# Designing a minibinder against cytochrome c oxidase assembly factor 6

A tryptophan sits among other aromatic side chains on a helical surface of cytochrome c oxidase assembly factor 6 from Agaricomycetes, with arginines on either side. This surface is the target site for an 82-residue minibinder.

Target sequence: MGWFSSAPKKEEGAPNRQDRQKCWEARDAYFACLDDAGVVKAGEEGKACSKEKRLYEDNCARSWIDYFNQRRIIAEAQKDRLSRVSEKK

Starting binder sequence: PKQLEDMADALPGVPEGEKDDYVAKTLTVIGTHIQDAANNDDFGMLRFIIRILQRLIKAAADDADDVAFFQGEISFVQRLLQ

Modelled complex:
């Protein structure tokens, strides 16, 4: 039915859905690389993870990048609190 | 707090081409409030933020993956209440 349905496996529910999945995958790859490098804040890795960072910035809108980077920082702050709570027993 | 309600209330009227960007900007504002509330043990604000996130699910989530994303954000805030 229709020539544009050449990829029926991709069930489009909303205009931006496919971009979200690509963005999320690129985000995860970039943050995993940052974890490996021991870097918390995106942008402090120097030239490390350049490939992953490029894909992240290419596949995610700037507004989502800002949110995910912020979320990572908040989550790391919580990690420190949880370590302190465990010590306190 | 009224700012987050206003942003969530406006979301159904946002054009579909702009909706994704609007949601991300709303989440960024929410993130600043999460940071403040967690640092000050403002549990009332954290519970309010969960309510806002639930409204975003109803207004913005188109399928199970979107719902799972927002529910993951809710779970994160719920852990701050622990």
């Amino acid at each position: 039915m229709g020539w544009f349905s050449s990829a029926p496996k991709k069930e489009e529910g909303a205009p931006n859905r496919q971009d979200r999945q690509k963005c999320w995958e690129a985000r995860d790859a970039y943050f995993a690389c940052l974890d490996d490098a021991g870097v918390v804040k995106a942008g402090e890795e120097g030239k490390a993870c350049s490939k992953e960072k490029r894909l992240y910035e290419d596949n995610c809108a700037r507004s989502w990048i800002d949110y995910f980077n912020q979320r990572r920082i908040i989550a790391e702050a919580q990690k420190d609190r949880l370590s302190r709570v465990s010590e306190k027993k | 707090p009224k700012q987050l309600e206003d942003m969530a209330d406006a979301l159904p009227g946002v054009p579909e081409g702009e909706k994704d960007d609007y949601v991300a900007k709303t989440l960024t504002v929410i993130g600043t409030h999460i940071q403040d509330a967690a640092n000050n043990d403002d549990f009332g604000m954290l519970r309010f933020i969960i309510r806002i996130l639930q409204r975003l699910i109803k207004a913005a989530a188109d399928d199970a993956d979107d719902v799972a994303f927002f529910q993951g954000e809710i779970s994160f805030v719920q852990r701050l209440l622990q």

All structures described here, and all gains, losses and neutral effects, are computed rather than measured.

At the start, binder helix 2 lays V23, A24 and L27 against that tryptophan, target W64. From binder helix 4, F69 meets target W24, W64 and F68, while E73 pairs with target R71. Each variant is built on and compared with the baseline, the best design so far.

## D20->I

Replacing this helix 2 aspartate with isoleucine is predicted to impair binding. Binder D20 rests against target W64 and hydrogen-bonds to it. Isoleucine touches target R20 and W64 but loses the hydrogen bonding, which suggests that nonpolar contact is a poor substitute here. The starting design remains the baseline.

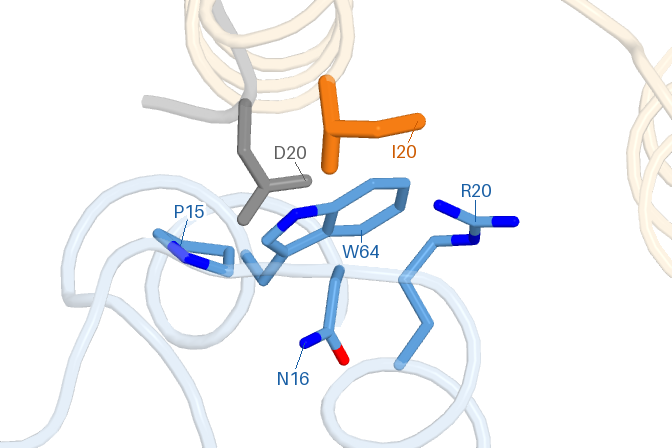
D20->I near target R20 and W64, with the old side chain in gray, the new one in orange and target residues in blue. Dashes in these pictures mark polar contacts in a single prediction; a bond that most other predictions lack is treated as absent in the text.

## D63->N/D66->N

Together, these mutations are predicted to improve binding. Binder D63, in a loop, gives up a salt bridge to target R17, and binder D66, in helix 4, gives up one to target R20. The asparagines only graze the target, but binder D65 now pairs with target R20. Thinning a cluster of negative charges may let the remaining aspartate settle better, although neither mutation can be credited separately. This variant becomes the baseline.

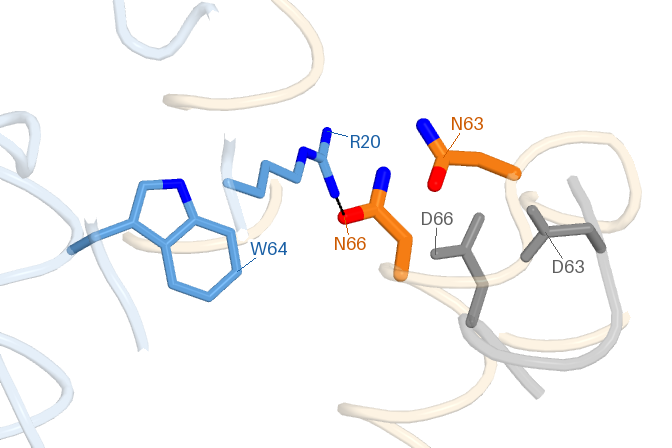
D63->N/D66->N beside target R20 and W64, with the old binder superimposed on the new pose.

## A38->E/F69->I

This pair is predicted to diminish binding. Binder F69 lies against target W24, W64, Y67 and F68, whereas isoleucine reaches only W24 and W64. On helix 2, binder A38 has a backbone hydrogen bond to target R81, and glutamate merely brushes that region. Either loss could be responsible, and neither mutation is kept.

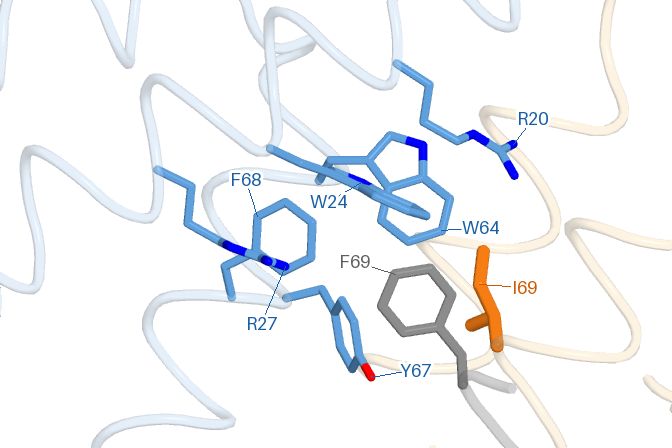
F69->I among target W24, W64, Y67 and F68.

## L27->A/E73->S

Shortening both side chains is predicted to impair binding severely. In the baseline, binder L27 covers target W64 and Y67, while binder E73 hydrogen-bonds to Y67 and forms a salt bridge with target R71. The variant cannot be placed reliably on the target, so its contacts are unknown. Weakening both helices around target Y67 is a plausible cause, and the baseline stands.

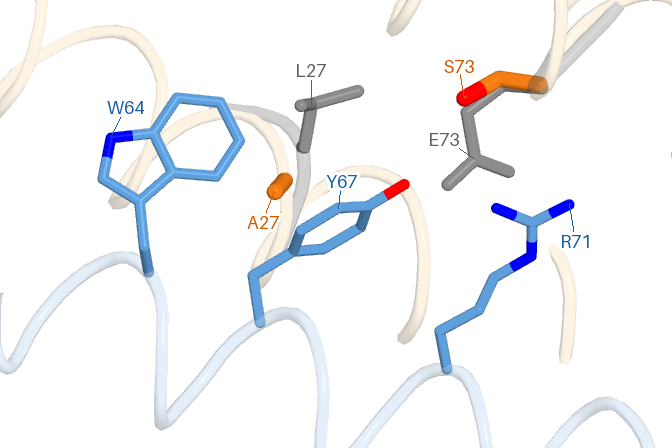
L27->A/E73->S overlaid on the earlier design's pose, with target W64, Y67 and R71.

## S75->A

Predicted binding is essentially unchanged by this helix 4 mutation. Neither serine nor alanine makes a lasting contact with the target. Binder L80 slips away from target L82, apparently at little cost. Serine stays.

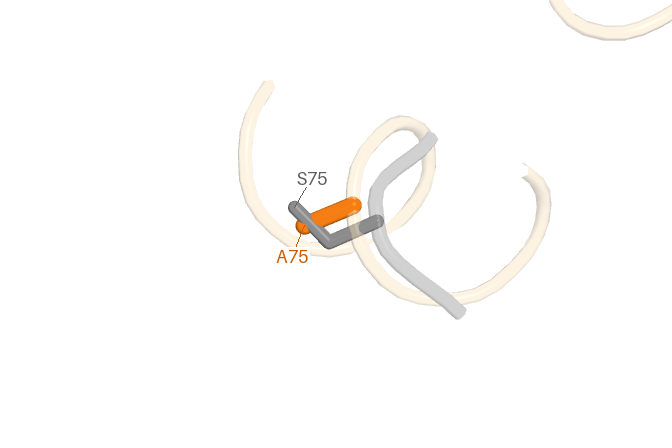
S75->A, with no target residue near enough to be drawn.

## D65->W

Tryptophan at this helix 4 position is predicted to diminish binding. Binder D65 forms a salt bridge with target R20 and leans on target W24. The indole spreads over target R17, R20 and W24 but carries no charge, and binder E73 also loses its packing against target R71. Charge pairing seems to be worth more than bulk beside these arginines, and aspartate is retained.

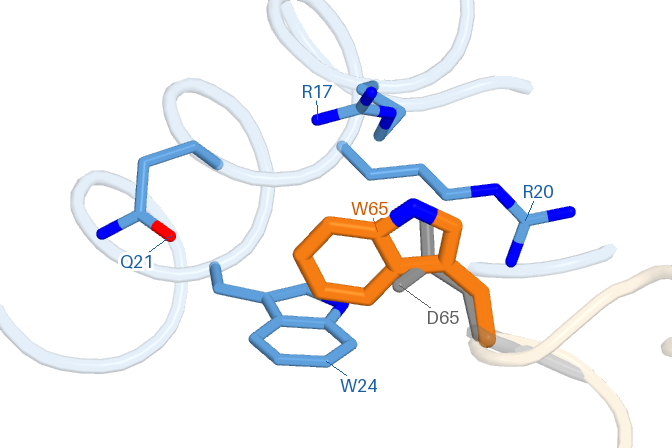
D65->W beside target R17, R20, Q21 and W24.

## D20->M/A38->D

The combination is predicted to diminish binding sharply. Binder D20 now has a salt bridge to target R20 and a backbone hydrogen bond to target W64, while binder A38 has its backbone bond to target R81. No trustworthy arrangement emerges for the variant, which is discarded. The result agrees with the earlier cost of a nonpolar residue at binder position 20, but aspartate, a poor helix former, could also be harmful at 38.

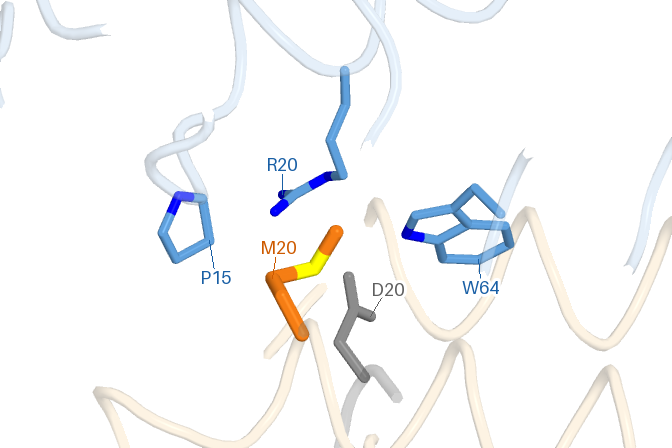
D20->M with target P15, R20 and W64.

## F69->Q/F76->S

Exchanging both helix 4 phenylalanines for polar residues leaves predicted binding about the same. Binder Q69 keeps contact with target W64 and hydrogen-bonds to Y67, but lets go of W24 and F68. Binder F76 lies along target R71, I74, A75 and Q78; serine instead hydrogen-bonds to target W3, as does binder E73. Binder D65 loses its hold on target R20 and W24.

New polar contacts may offset the lost packing, so the tie need not mean that the rings contribute nothing. The baseline keeps both.

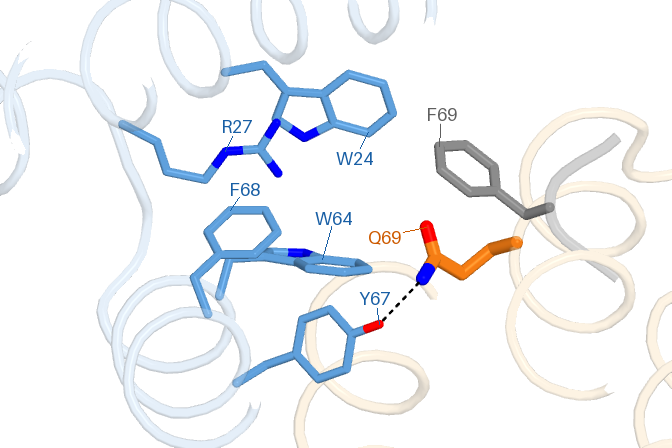
F69->Q among target W24, W64, Y67 and F68.

## Q35->N

This helix 2 mutation is predicted to boost binding. Binder Q35 rests on target I74. Asparagine, shorter by one methylene, preserves that contact and adds a hydrogen bond to target Q78. The shorter chain probably positions its amide better, gaining a polar partner without sacrificing packing. N35 joins the baseline.

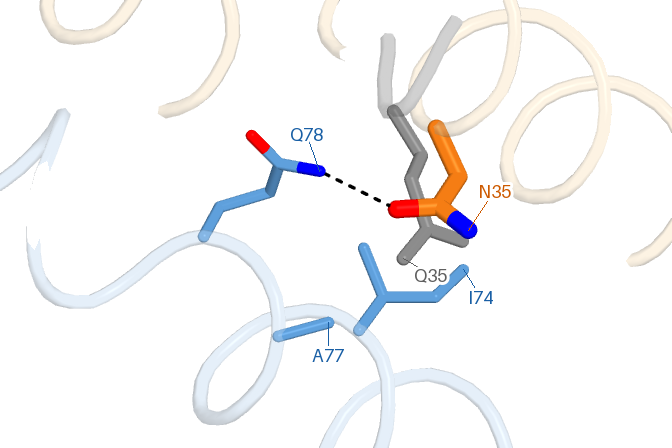
Q35->N next to target I74, A77 and Q78.

## L27->F/F69->W

Enlarging these residues is predicted to impair binding greatly. Binder F27 touches target W64 and Y67, as leucine does. Binder W69 retains the aromatic partners of phenylalanine and adds target R27, while binder R79 leaves target L82. These contacts do not explain so large a decline, though crowding around the aromatic patch is possible. Both mutations are dropped.

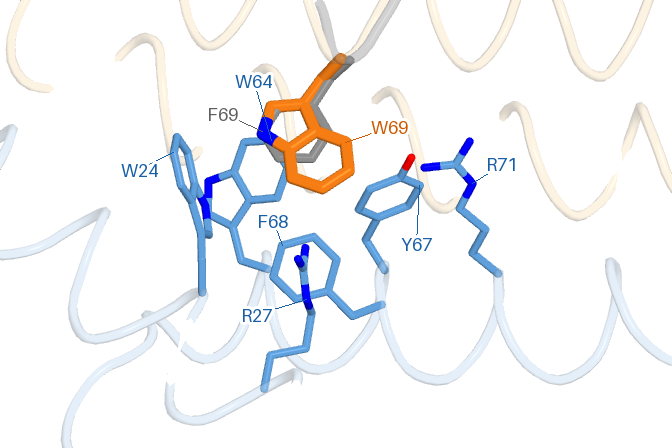
F69->W with target W24, R27, W64, Y67 and F68.

## Q82->D

An aspartate at the binder's C terminus is predicted to diminish binding. Binder Q82 only skims target V85, and its replacement has no persistent partner. So faint a contact offers little explanation. Glutamine remains in the baseline.

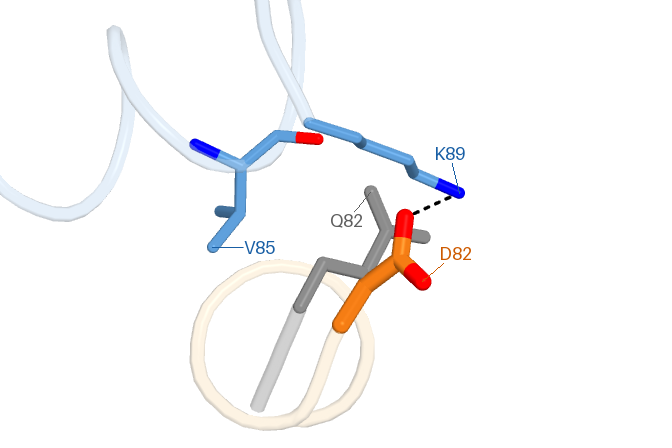
Q82->D near target V85 and K89.

## A38->Y/F76->R

The predicted effect of this pair is neutral. Binder Y38 trades the backbone hydrogen bond to target R81 for packing against Q78 and R81. Binder R76 hydrogen-bonds to target Q78, replacing the phenylalanine's contacts with target I74, A75 and L82. Meanwhile, binder N39 loses its bond to target Q78, and binder E73 its salt bridge to target R71. Gains and losses may cancel, and the baseline is unchanged.

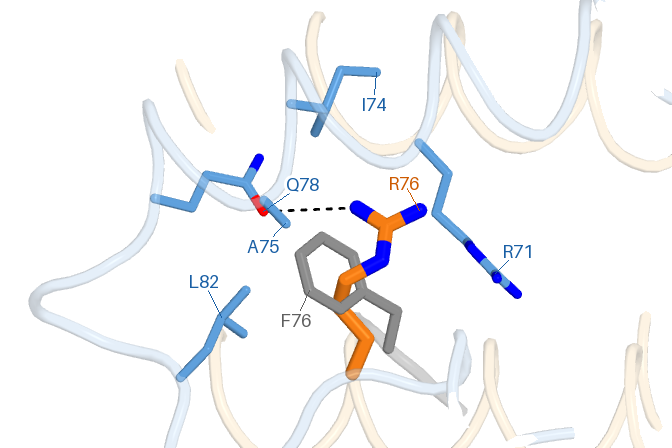
F76->R facing target R71, I74, A75, Q78 and L82.

## R79->S/L80->I

These mutations near the end of helix 4 make no appreciable difference to predicted binding. Binder R79 touches target L82, and binder L80 meets target Q78, R81 and L82. Serine loses contact, and isoleucine scarcely reaches Q78, suggesting that this edge of the interface contributes little. The variant is not carried forward.

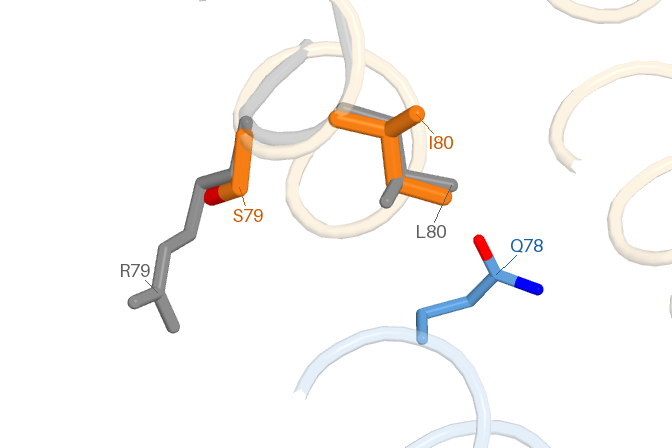
R79->S/L80->I near target Q78, with the old binder superimposed on the new pose.

## A24->I

Isoleucine at this helix 2 position is predicted to impair binding strongly. Binder A24 fits against target S63 and W64. The larger, branched side chain also reaches target Y67, but binder D20, V23 and L27 all lose contacts with W64. It probably acts as a wedge, holding the helix away from the tryptophan that alanine lets it approach. Alanine is kept.

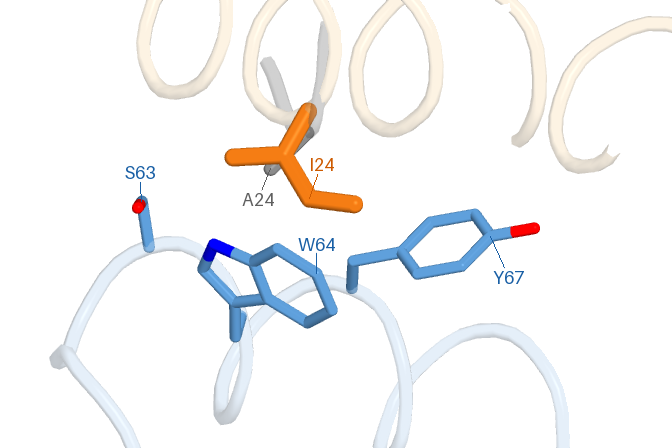
A24->I against target S63, W64 and Y67.

## N63->D

Returning this loop residue to aspartate is predicted to improve binding. Binder N63 hydrogen-bonds to target R20, and the carboxylate turns that interaction into a salt bridge. The earlier removal of this charge came together with D66->N, and the original D63 paired with target R17 instead. With binder position 66 neutral, D63 may be freer to engage R20, so a residue's value can depend on its neighbors. The variant becomes the baseline.

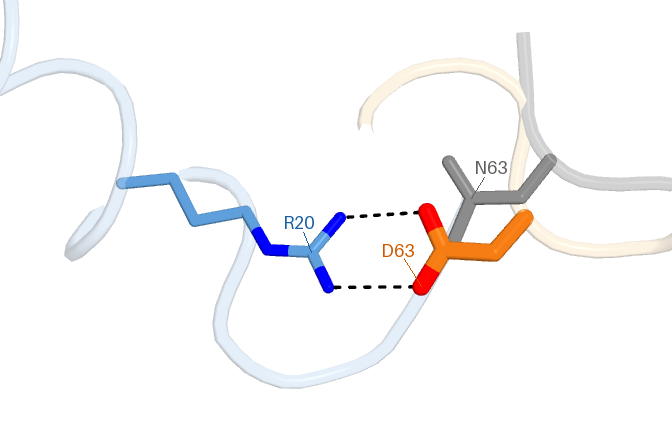
N63->D beside target R20.

## K19->R

Predicted binding holds steady with this helix 2 mutation. The positive charge is conserved, and neither side chain engages the target consistently. The baseline retains lysine.

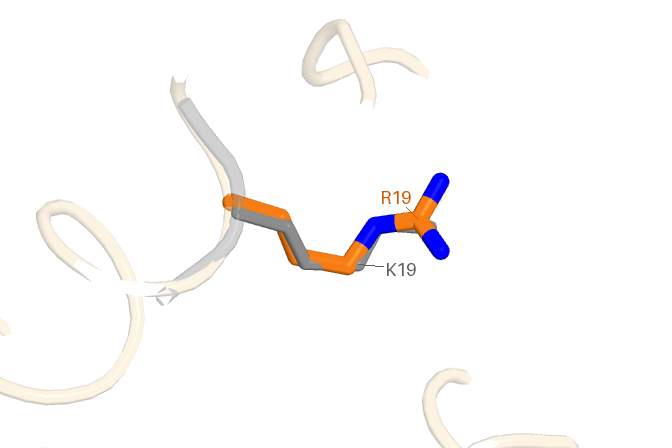
K19->R, with no target residue close enough to show.

## The final design

The best design overall carries Q35->N/D66->N, with position 63 back at its original aspartate. It is predicted to bind far better than the starting design, and its interface is modelled with confidence.

Final binder sequence: PKQLEDMADALPGVPEGEKDDYVAKTLTVIGTHINDAANNDDFGMLRFIIRILQRLIKAAADDADNVAFFQGEISFVQRLLQ

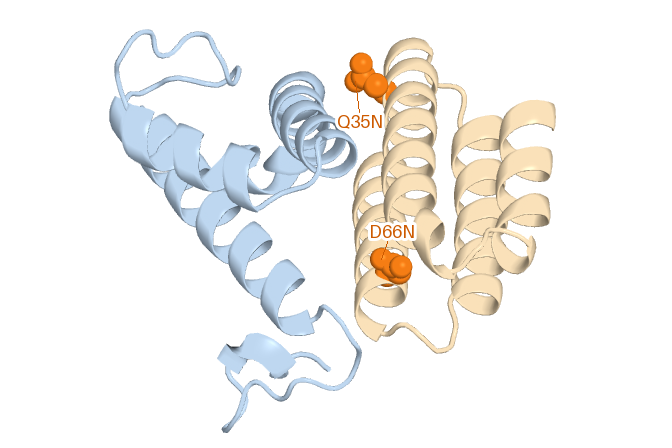
The final complex, with the target in pale blue, the binder in pale orange and the side chains changed by Q35->N/D66->N as orange spheres.

## What this target wants from a binder

The predictions favor a close fit around target W64 and Y67: a small residue at binder position 24, with L27 and F69 alongside and E73 reaching target Y67 and R71. The evidence for A24 is direct, whereas the others change only in paired mutations, and glutamine at 69 is tolerated in one rearranged interface.

Near target R17 and R20, the favored pattern is aspartate at binder positions 20, 63 and 65, with neutral asparagine at 66. Toward target I74 and Q78, a short amide at binder position 35 supplies both packing and hydrogen bonding. Binder positions 19, 75, 79 and 80 tolerate the substitutions tried.

The predictions argue against bulk at binder position 24, nonpolar replacements at 20 or 65, and aspartate at 82. They also disfavor enlarging 27 and 69 together or shortening 27 and 73 together. Acidic residues at 38 are suspect, though never tested alone.